Student: A single cysteine sits among the leucines, tyrosines and charged residues of this mostly helical site. The target is an anti-sigma regulatory factor, a Ser/Thr protein kinase from Peptococcus, and the binder is an 88-residue minibinder.

Target: MTAMQLYDIQDISPCIQRVMAAPQLAHACPERLNDLKLCLYELLGNALLHTTGKVILTCRFEADSVRISVRQTGAWQGEAIDGCAHCLEAGLTDENGRGLYLVRCLSDEFQYLKGSQDMRIRIQLV

Starting binder: MTLEEKLYELIKEVAPYAGNREKQHEIVKEKLEELYGDKELASFLAIVFLRNYELTLGDNPSDESVKIASRWMANTIDKVVKPYRKNQ

The two are predicted to dock like this:
Amino acid sequence: MTAMQLYDIQDISPCIQRVMAAPQLAHACPERLNDLKLCLYELLGNALLHTTGKVILTCRFEADSVRISVRQTGAWQGEAIDGCAHCLEAGLTDENGRGLYLVRCLSDEFQYLKGSQDMRIRIQLV
Amino acid sequence: MTLEEKLYELIKEVAPYAGNREKQHEIVKEKLEELYGDKELASFLAIVFLRNYELTLGDNPSDESVKIASRWMANTIDKVVKPYRKNQ
Repeated sequence: MTAMQLYDIQDISPCIQRVMAAPQLAHACPERLNDLKLCLYELLGNALLHTTGKVILTCRFEADSVRISVRQTGAWQGEAIDGCAHCLEAGLTDENGRGLYLVRCLSDEFQYLKGSQDMRIRIQLV
Repeated sequence: MTLEEKLYELIKEVAPYAGNREKQHEIVKEKLEELYGDKELASFLAIVFLRNYELTLGDNPSDESVKIASRWMANTIDKVVKPYRKNQ
């Protein structure tokens, strides 16, 4: 399990490079690695845009998948996104929801834990 | 022409406008609107295209890197379009 802290938007690219260099990803399908990269970009950008505190990225590498948690430690100003139909409508007409719609389309599991301000995904890598 | 081949040509069309994100966005949105006939979908897919472009291609990308990027973009766009059309 890998945890990283981000404080502003300039931290995103180095953070993603570190995740993508993880040896646990050496056997992953290249297409799914590209999907993971896109998901990381959108999740971290969304969290940093809407928080007053630091963002904590946690990666848990499983045999065939990776679980990503993006947690905000400050006040979150964005809308909660529930259900596929709501995300689709928000993603096409509302800039705040567009990136999360992409994440929902690319991930195999998507969950928002409102109480801890924690957005979680799982991406199958094989 | 496949989606992958259309995206390859679109990458080549926007590459000269590196540093002019607004112009690149205009070009991509117009082409995707032609392809899908849906302004809202095209607007969103242009964002998806350009973010994938930024994350996978550097300055003066090789023809091989453009081919790989067009394949991954096609796959990403399909994953967006399929659920969108199911909800129409």

Tutor: All structures and outcomes here are computed, and none is measured. Each mutant is built on the best design so far, the baseline. Replacements are always in the binder.

Student: Consider R51Q+Y84Q. In helix 3, R51 packs on target Y41 and forms a salt bridge with E42; in helix 4, Y84 rests on target L92. Does the pair raise, lower or preserve binding?

Tutor: It lowers predicted binding sharply, and no reliable complex emerges. Glutamine cannot form the salt bridge, a plausible cause, though both replacements could contribute.

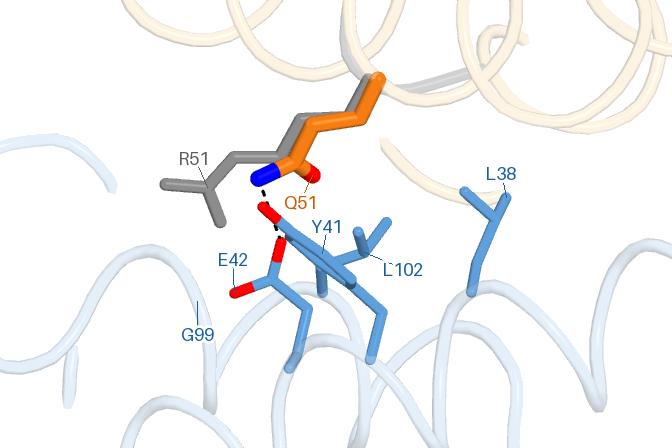
R51Q near target Y41 and E42, with the old side chain gray, the new one orange and target residues blue. Dashes in these pictures mark polar contacts in a single prediction; some don't hold up in repeat predictions, and the text doesn't count them.

Student: V48, in helix 3, touches target L102. What does V48Y+Y84V do to predicted binding?

Tutor: Decline, and a steep one. The binder finds no convincing placement. Tyrosine may be too bulky beside L102, but its effect is not isolated.

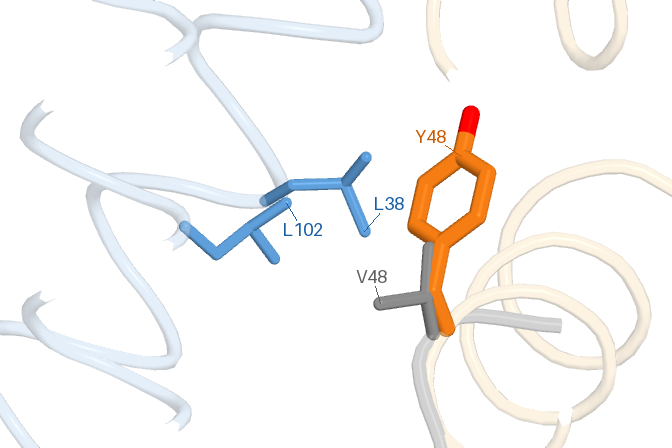
V48Y beside target L38 and L102.

Student: Does Y84L alone, replacing the ring against target L92, bind more or less avidly than the baseline?

Tutor: About equally, by prediction. Leucine only grazes target L92 and Y101, so the ring seems dispensable. The baseline keeps Y84.

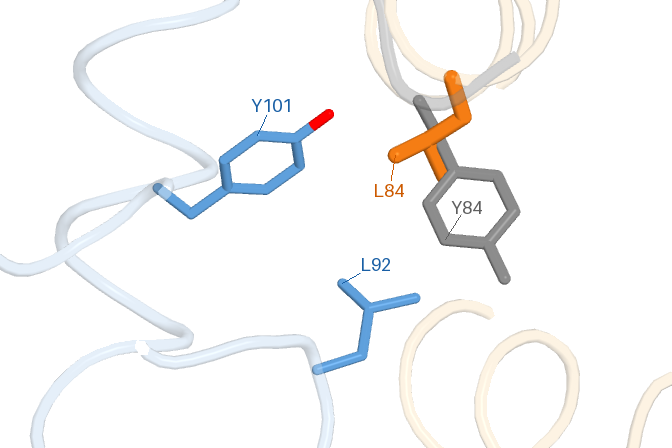
Y84L with target L92 and Y101.

Student: K79, in helix 4, forms salt bridges with target E31 and D35, packs on L106 and lies near the like-charged R32. Is binding lower or higher after K79N?

Tutor: Much lower, as modelled. Asparagine hydrogen-bonds to D35, and binder N75 switches its hydrogen bond from E31 to D35. These neutral bonds apparently cannot replace lysine's charge and long, packable chain.

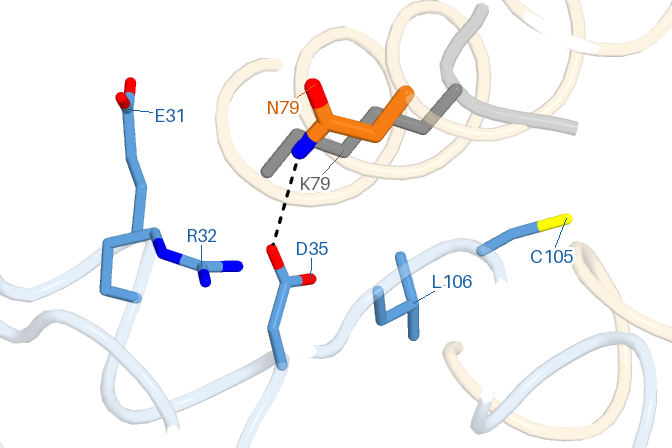
K79N among target E31, R32, D35 and L106.

Student: L41, in helix 3, just brushes target L92. How does predicted affinity change with L41E?

Tutor: It falls a long way. Glutamate brushes L92 too, so the contacts explain little. A charge beside this hydrophobic residue may be costly.

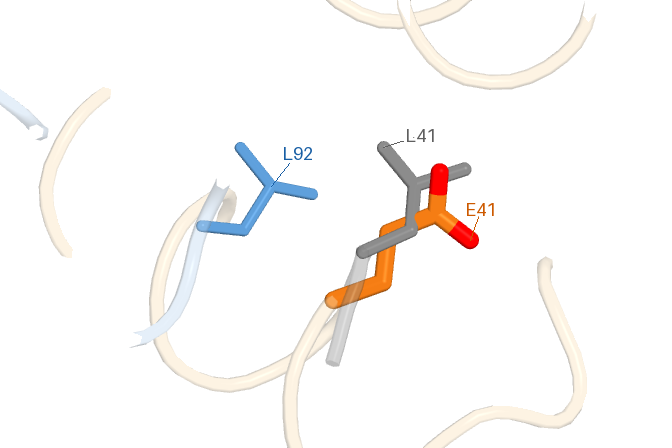
L41E next to target L92.

Student: In helix 3, N52 touches target L38, while L55 lies against K37, L38 and Y41. Does N52L+L55Y leave binding intact?

Tutor: No, predicted binding is badly impaired. L52 still meets L38. Y55 keeps L38 and Y41, loses K37 and hydrogen-bonds to E42. That extra bond does not rescue the pair, and either replacement could be responsible.

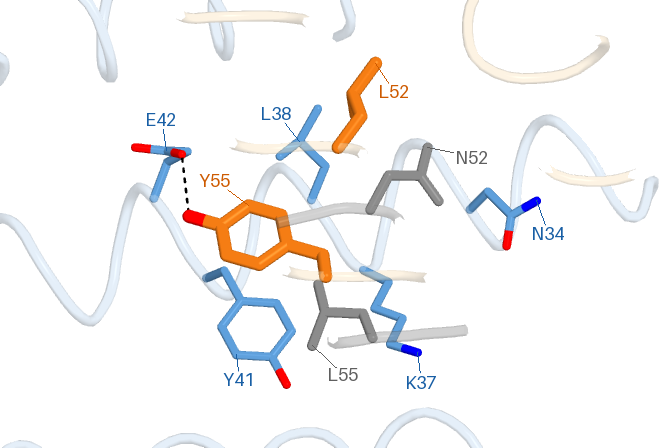
N52L+L55Y facing target K37, L38, Y41 and E42.

Student: Consider K79G, at the lysine that pairs with target E31 and D35. Is binding raised, lowered or preserved?

Tutor: Greatly lowered in the prediction, with no dependable binding arrangement. Glycine offers neither charge nor side-chain packing, and may also loosen the helix.

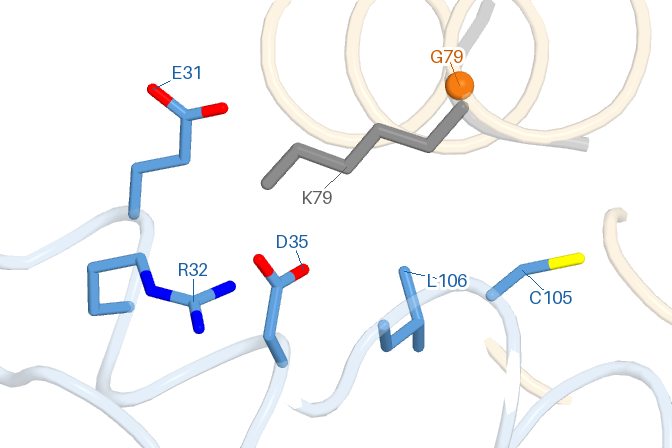
K79G laid onto the earlier design's pose, near target E31, D35 and L106.

Student: T56, in helix 3, skims target N34, and Y84 contacts L92. A verdict on the predicted effect of T56S+Y84M?

Tutor: Decline. It is a plain loss, milder than the earlier ones. Serine still skims N34, and methionine packs on both L92 and Y101, so the contacts give no clear explanation.

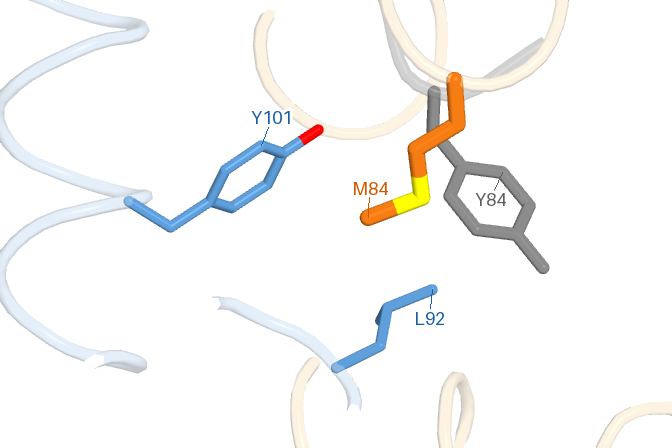
Y84M with target L92 and Y101.

Student: F44, in helix 3, nestles among target L92, R98, Y101 and L102, and K79 holds its salt bridges. Does F44Y+K79Y bind more or less avidly?

Tutor: Far less avidly, the prediction says, and no trustworthy complex forms. Losing lysine could suffice, given the other K79 mutants, so the effect of the added hydroxyl at 44 remains unknown.

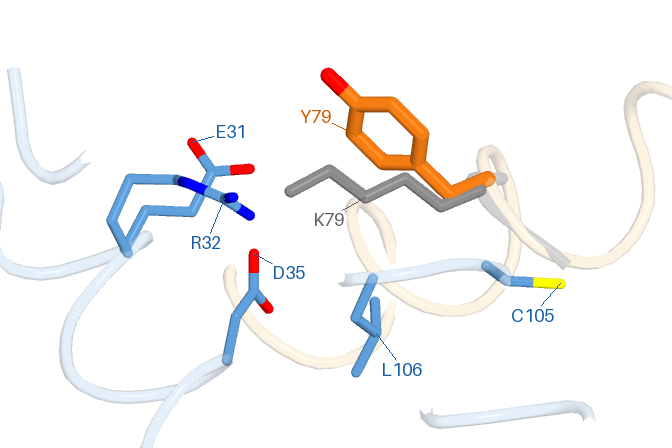
K79Y laid onto the earlier design's pose, near target E31, D35 and L106.

Student: In helix 4, D63 has no steady target contact, while W72 covers target P30, E31 and N34. Is binding lower or higher after D63E+W72L?

Tutor: Predicted binding is higher, and this mutant becomes the baseline. E63 likewise makes no lasting contact, and L72 touches the same three residues as tryptophan. The smaller side chain may fit more comfortably, but neither replacement can take sole credit.

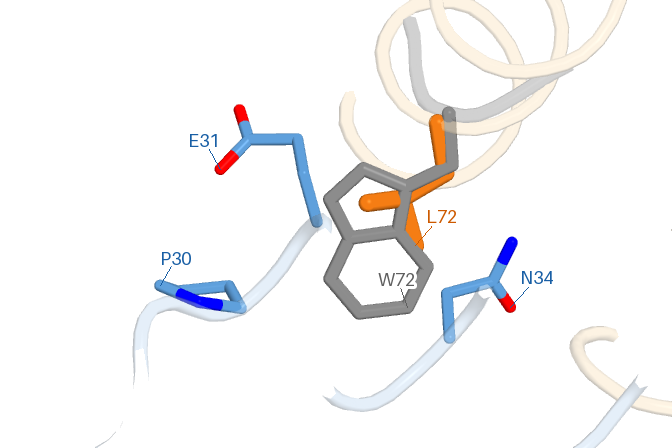
W72L against target P30, E31 and N34.

Student: In this baseline, N52 hydrogen-bonds to target N34. What happens to predicted affinity with N52Y?

Tutor: It falls steeply. Tyrosine packs on N34 and L38 without that bond. Binder L55 gains target Y41 and K79 pairs with E31, but binder R71 loses its salt bridge to E31 and L72 loses N34. The ring probably crowds a spot suited to a small polar residue.

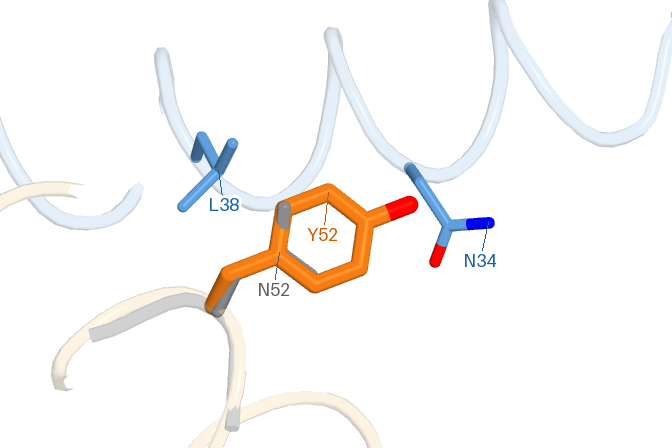
N52Y beside target N34 and L38.

Student: P83, in helix 4, barely reaches target Y101 and the cysteine, C105. Does P83F leave binding intact?

Tutor: Yes, and it improves predicted binding, so P83F joins the baseline. Phenylalanine packs on Y101, R104 and C105, probably covering surface that proline left open. Elsewhere, binder I47 meets target R98, T76 hydrogen-bonds to D35, and L55 trades K37 for Y41.

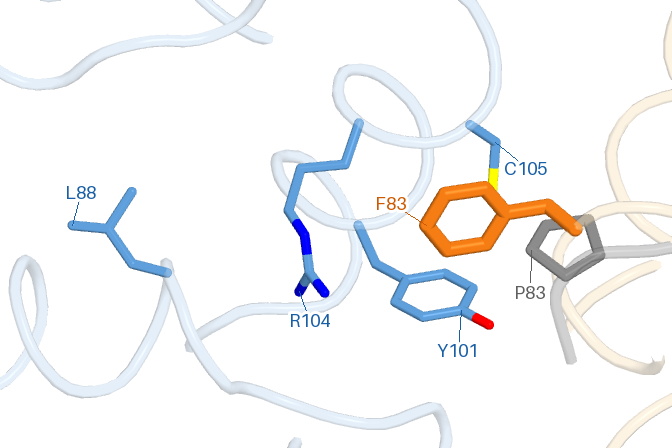
P83F with target Y101, R104 and C105.

Student: Consider I47M+T76S. I47, in helix 3, leans on target R98; T76, in helix 4, bonds to D35 and packs on L106. Does this raise, lower or preserve binding?

Tutor: It preserves predicted binding, and the baseline stays. Methionine keeps R98, while serine only grazes N34, D35, L38 and L106. New packing of binder N52 on target L38 and L55 on K37 may compensate.

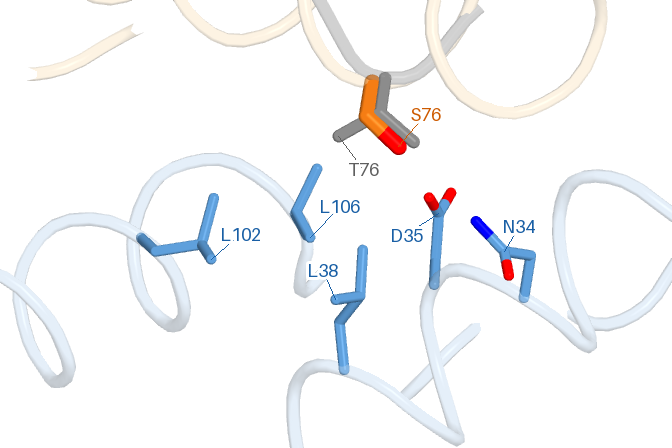
T76S near target N34, D35, L38 and L106.

Student: E40, in helix 3, contacts T93 in a target loop. A verdict on the predicted change with E40L?

Tutor: None. Leucine packs on L92 instead, and binder N52 gains L38 while I47 loses R98. It looks like an even exchange, and the baseline keeps E40.

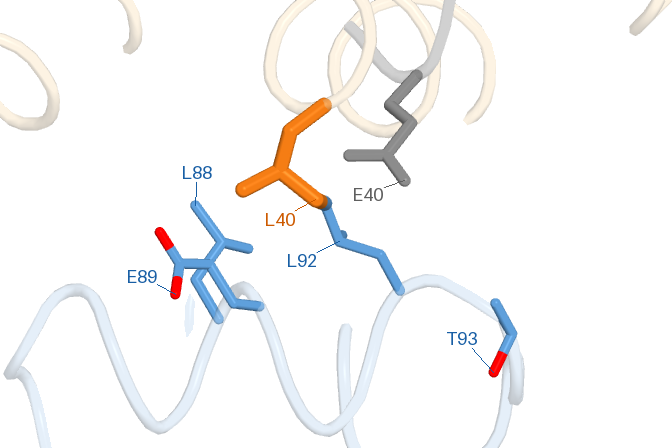
E40L near target L92 and T93.

Student: V80, in helix 4, sits against target C105. Does V80Y bind more or less avidly?

Tutor: About equally, as computed, so it is not kept. Tyrosine reaches Y101, L102 and C105, but the binder shifts. Its F44 leaves target L92 and Y101 for G99, I47 leaves R98, and V48 and N52 meet L38. The gains and losses seem to cancel.

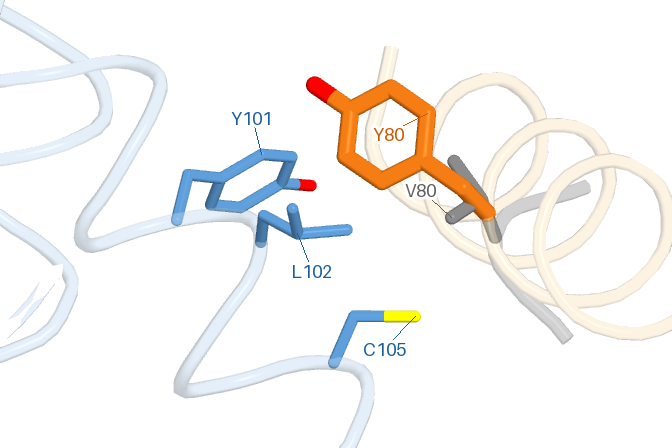
V80Y against target Y101, L102 and C105.

Student: N52 bonds to target N34, and E54, also in helix 3, has no steady target contact. Is binding lower or higher after N52L+E54K?

Tutor: Much lower, by prediction. Leucine packs on L38 without the hydrogen bond, and K54 makes no lasting contact. Every mutant replacing N52 fares poorly, which points toward that position, although the charge reversal may contribute.

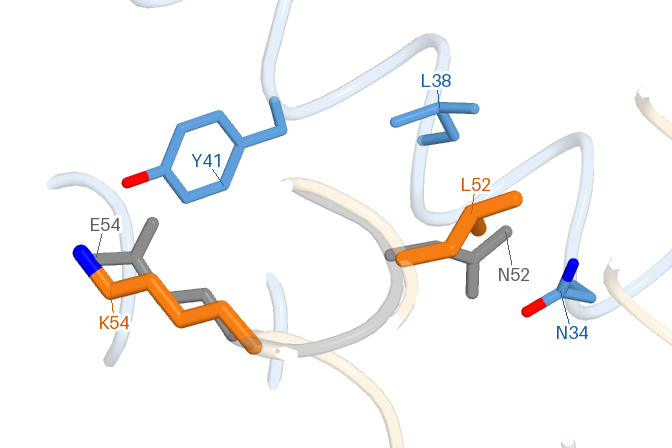
N52L+E54K with target N34, L38 and Y41.

Student: Which design is best overall?

Tutor: The one carrying D63E+W72L+P83F, with a confidently modelled interface and far better predicted binding than the start.

Final binder: MTLEEKLYELIKEVAPYAGNREKQHEIVKEKLEELYGDKELASFLAIVFLRNYELTLGDNPSEESVKIASRLMANTIDKVVKFYRKNQ

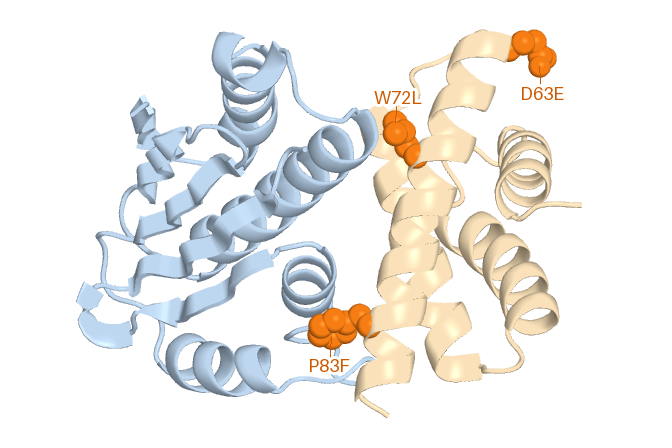
The final complex, with the target pale blue, the binder pale orange and the side chains that differ from the start as orange spheres.

Student: What does this target want from a binder?

Tutor: The predictions favor hydrophobic cover for the target's L92, Y101, L102 and C105, supplied by binder L41, F44, V48, V80 and the added ring at 83. They favor positive side chains facing its acids: K79 at D35 and, less directly tested, R51 at E42. Small, polar N52 suits target N34, L55 covers L38 and Y41, and leucine serves at 72, in company with E63.

Leucine at 40 or 84, tyrosine at 80 and I47M+T76S are tolerated without predicted gain. The predictions argue against removing the lysine at 79, putting an acid at 41 or placing a larger, greasier residue at 52. Extra contacts alone do not guarantee a better prediction.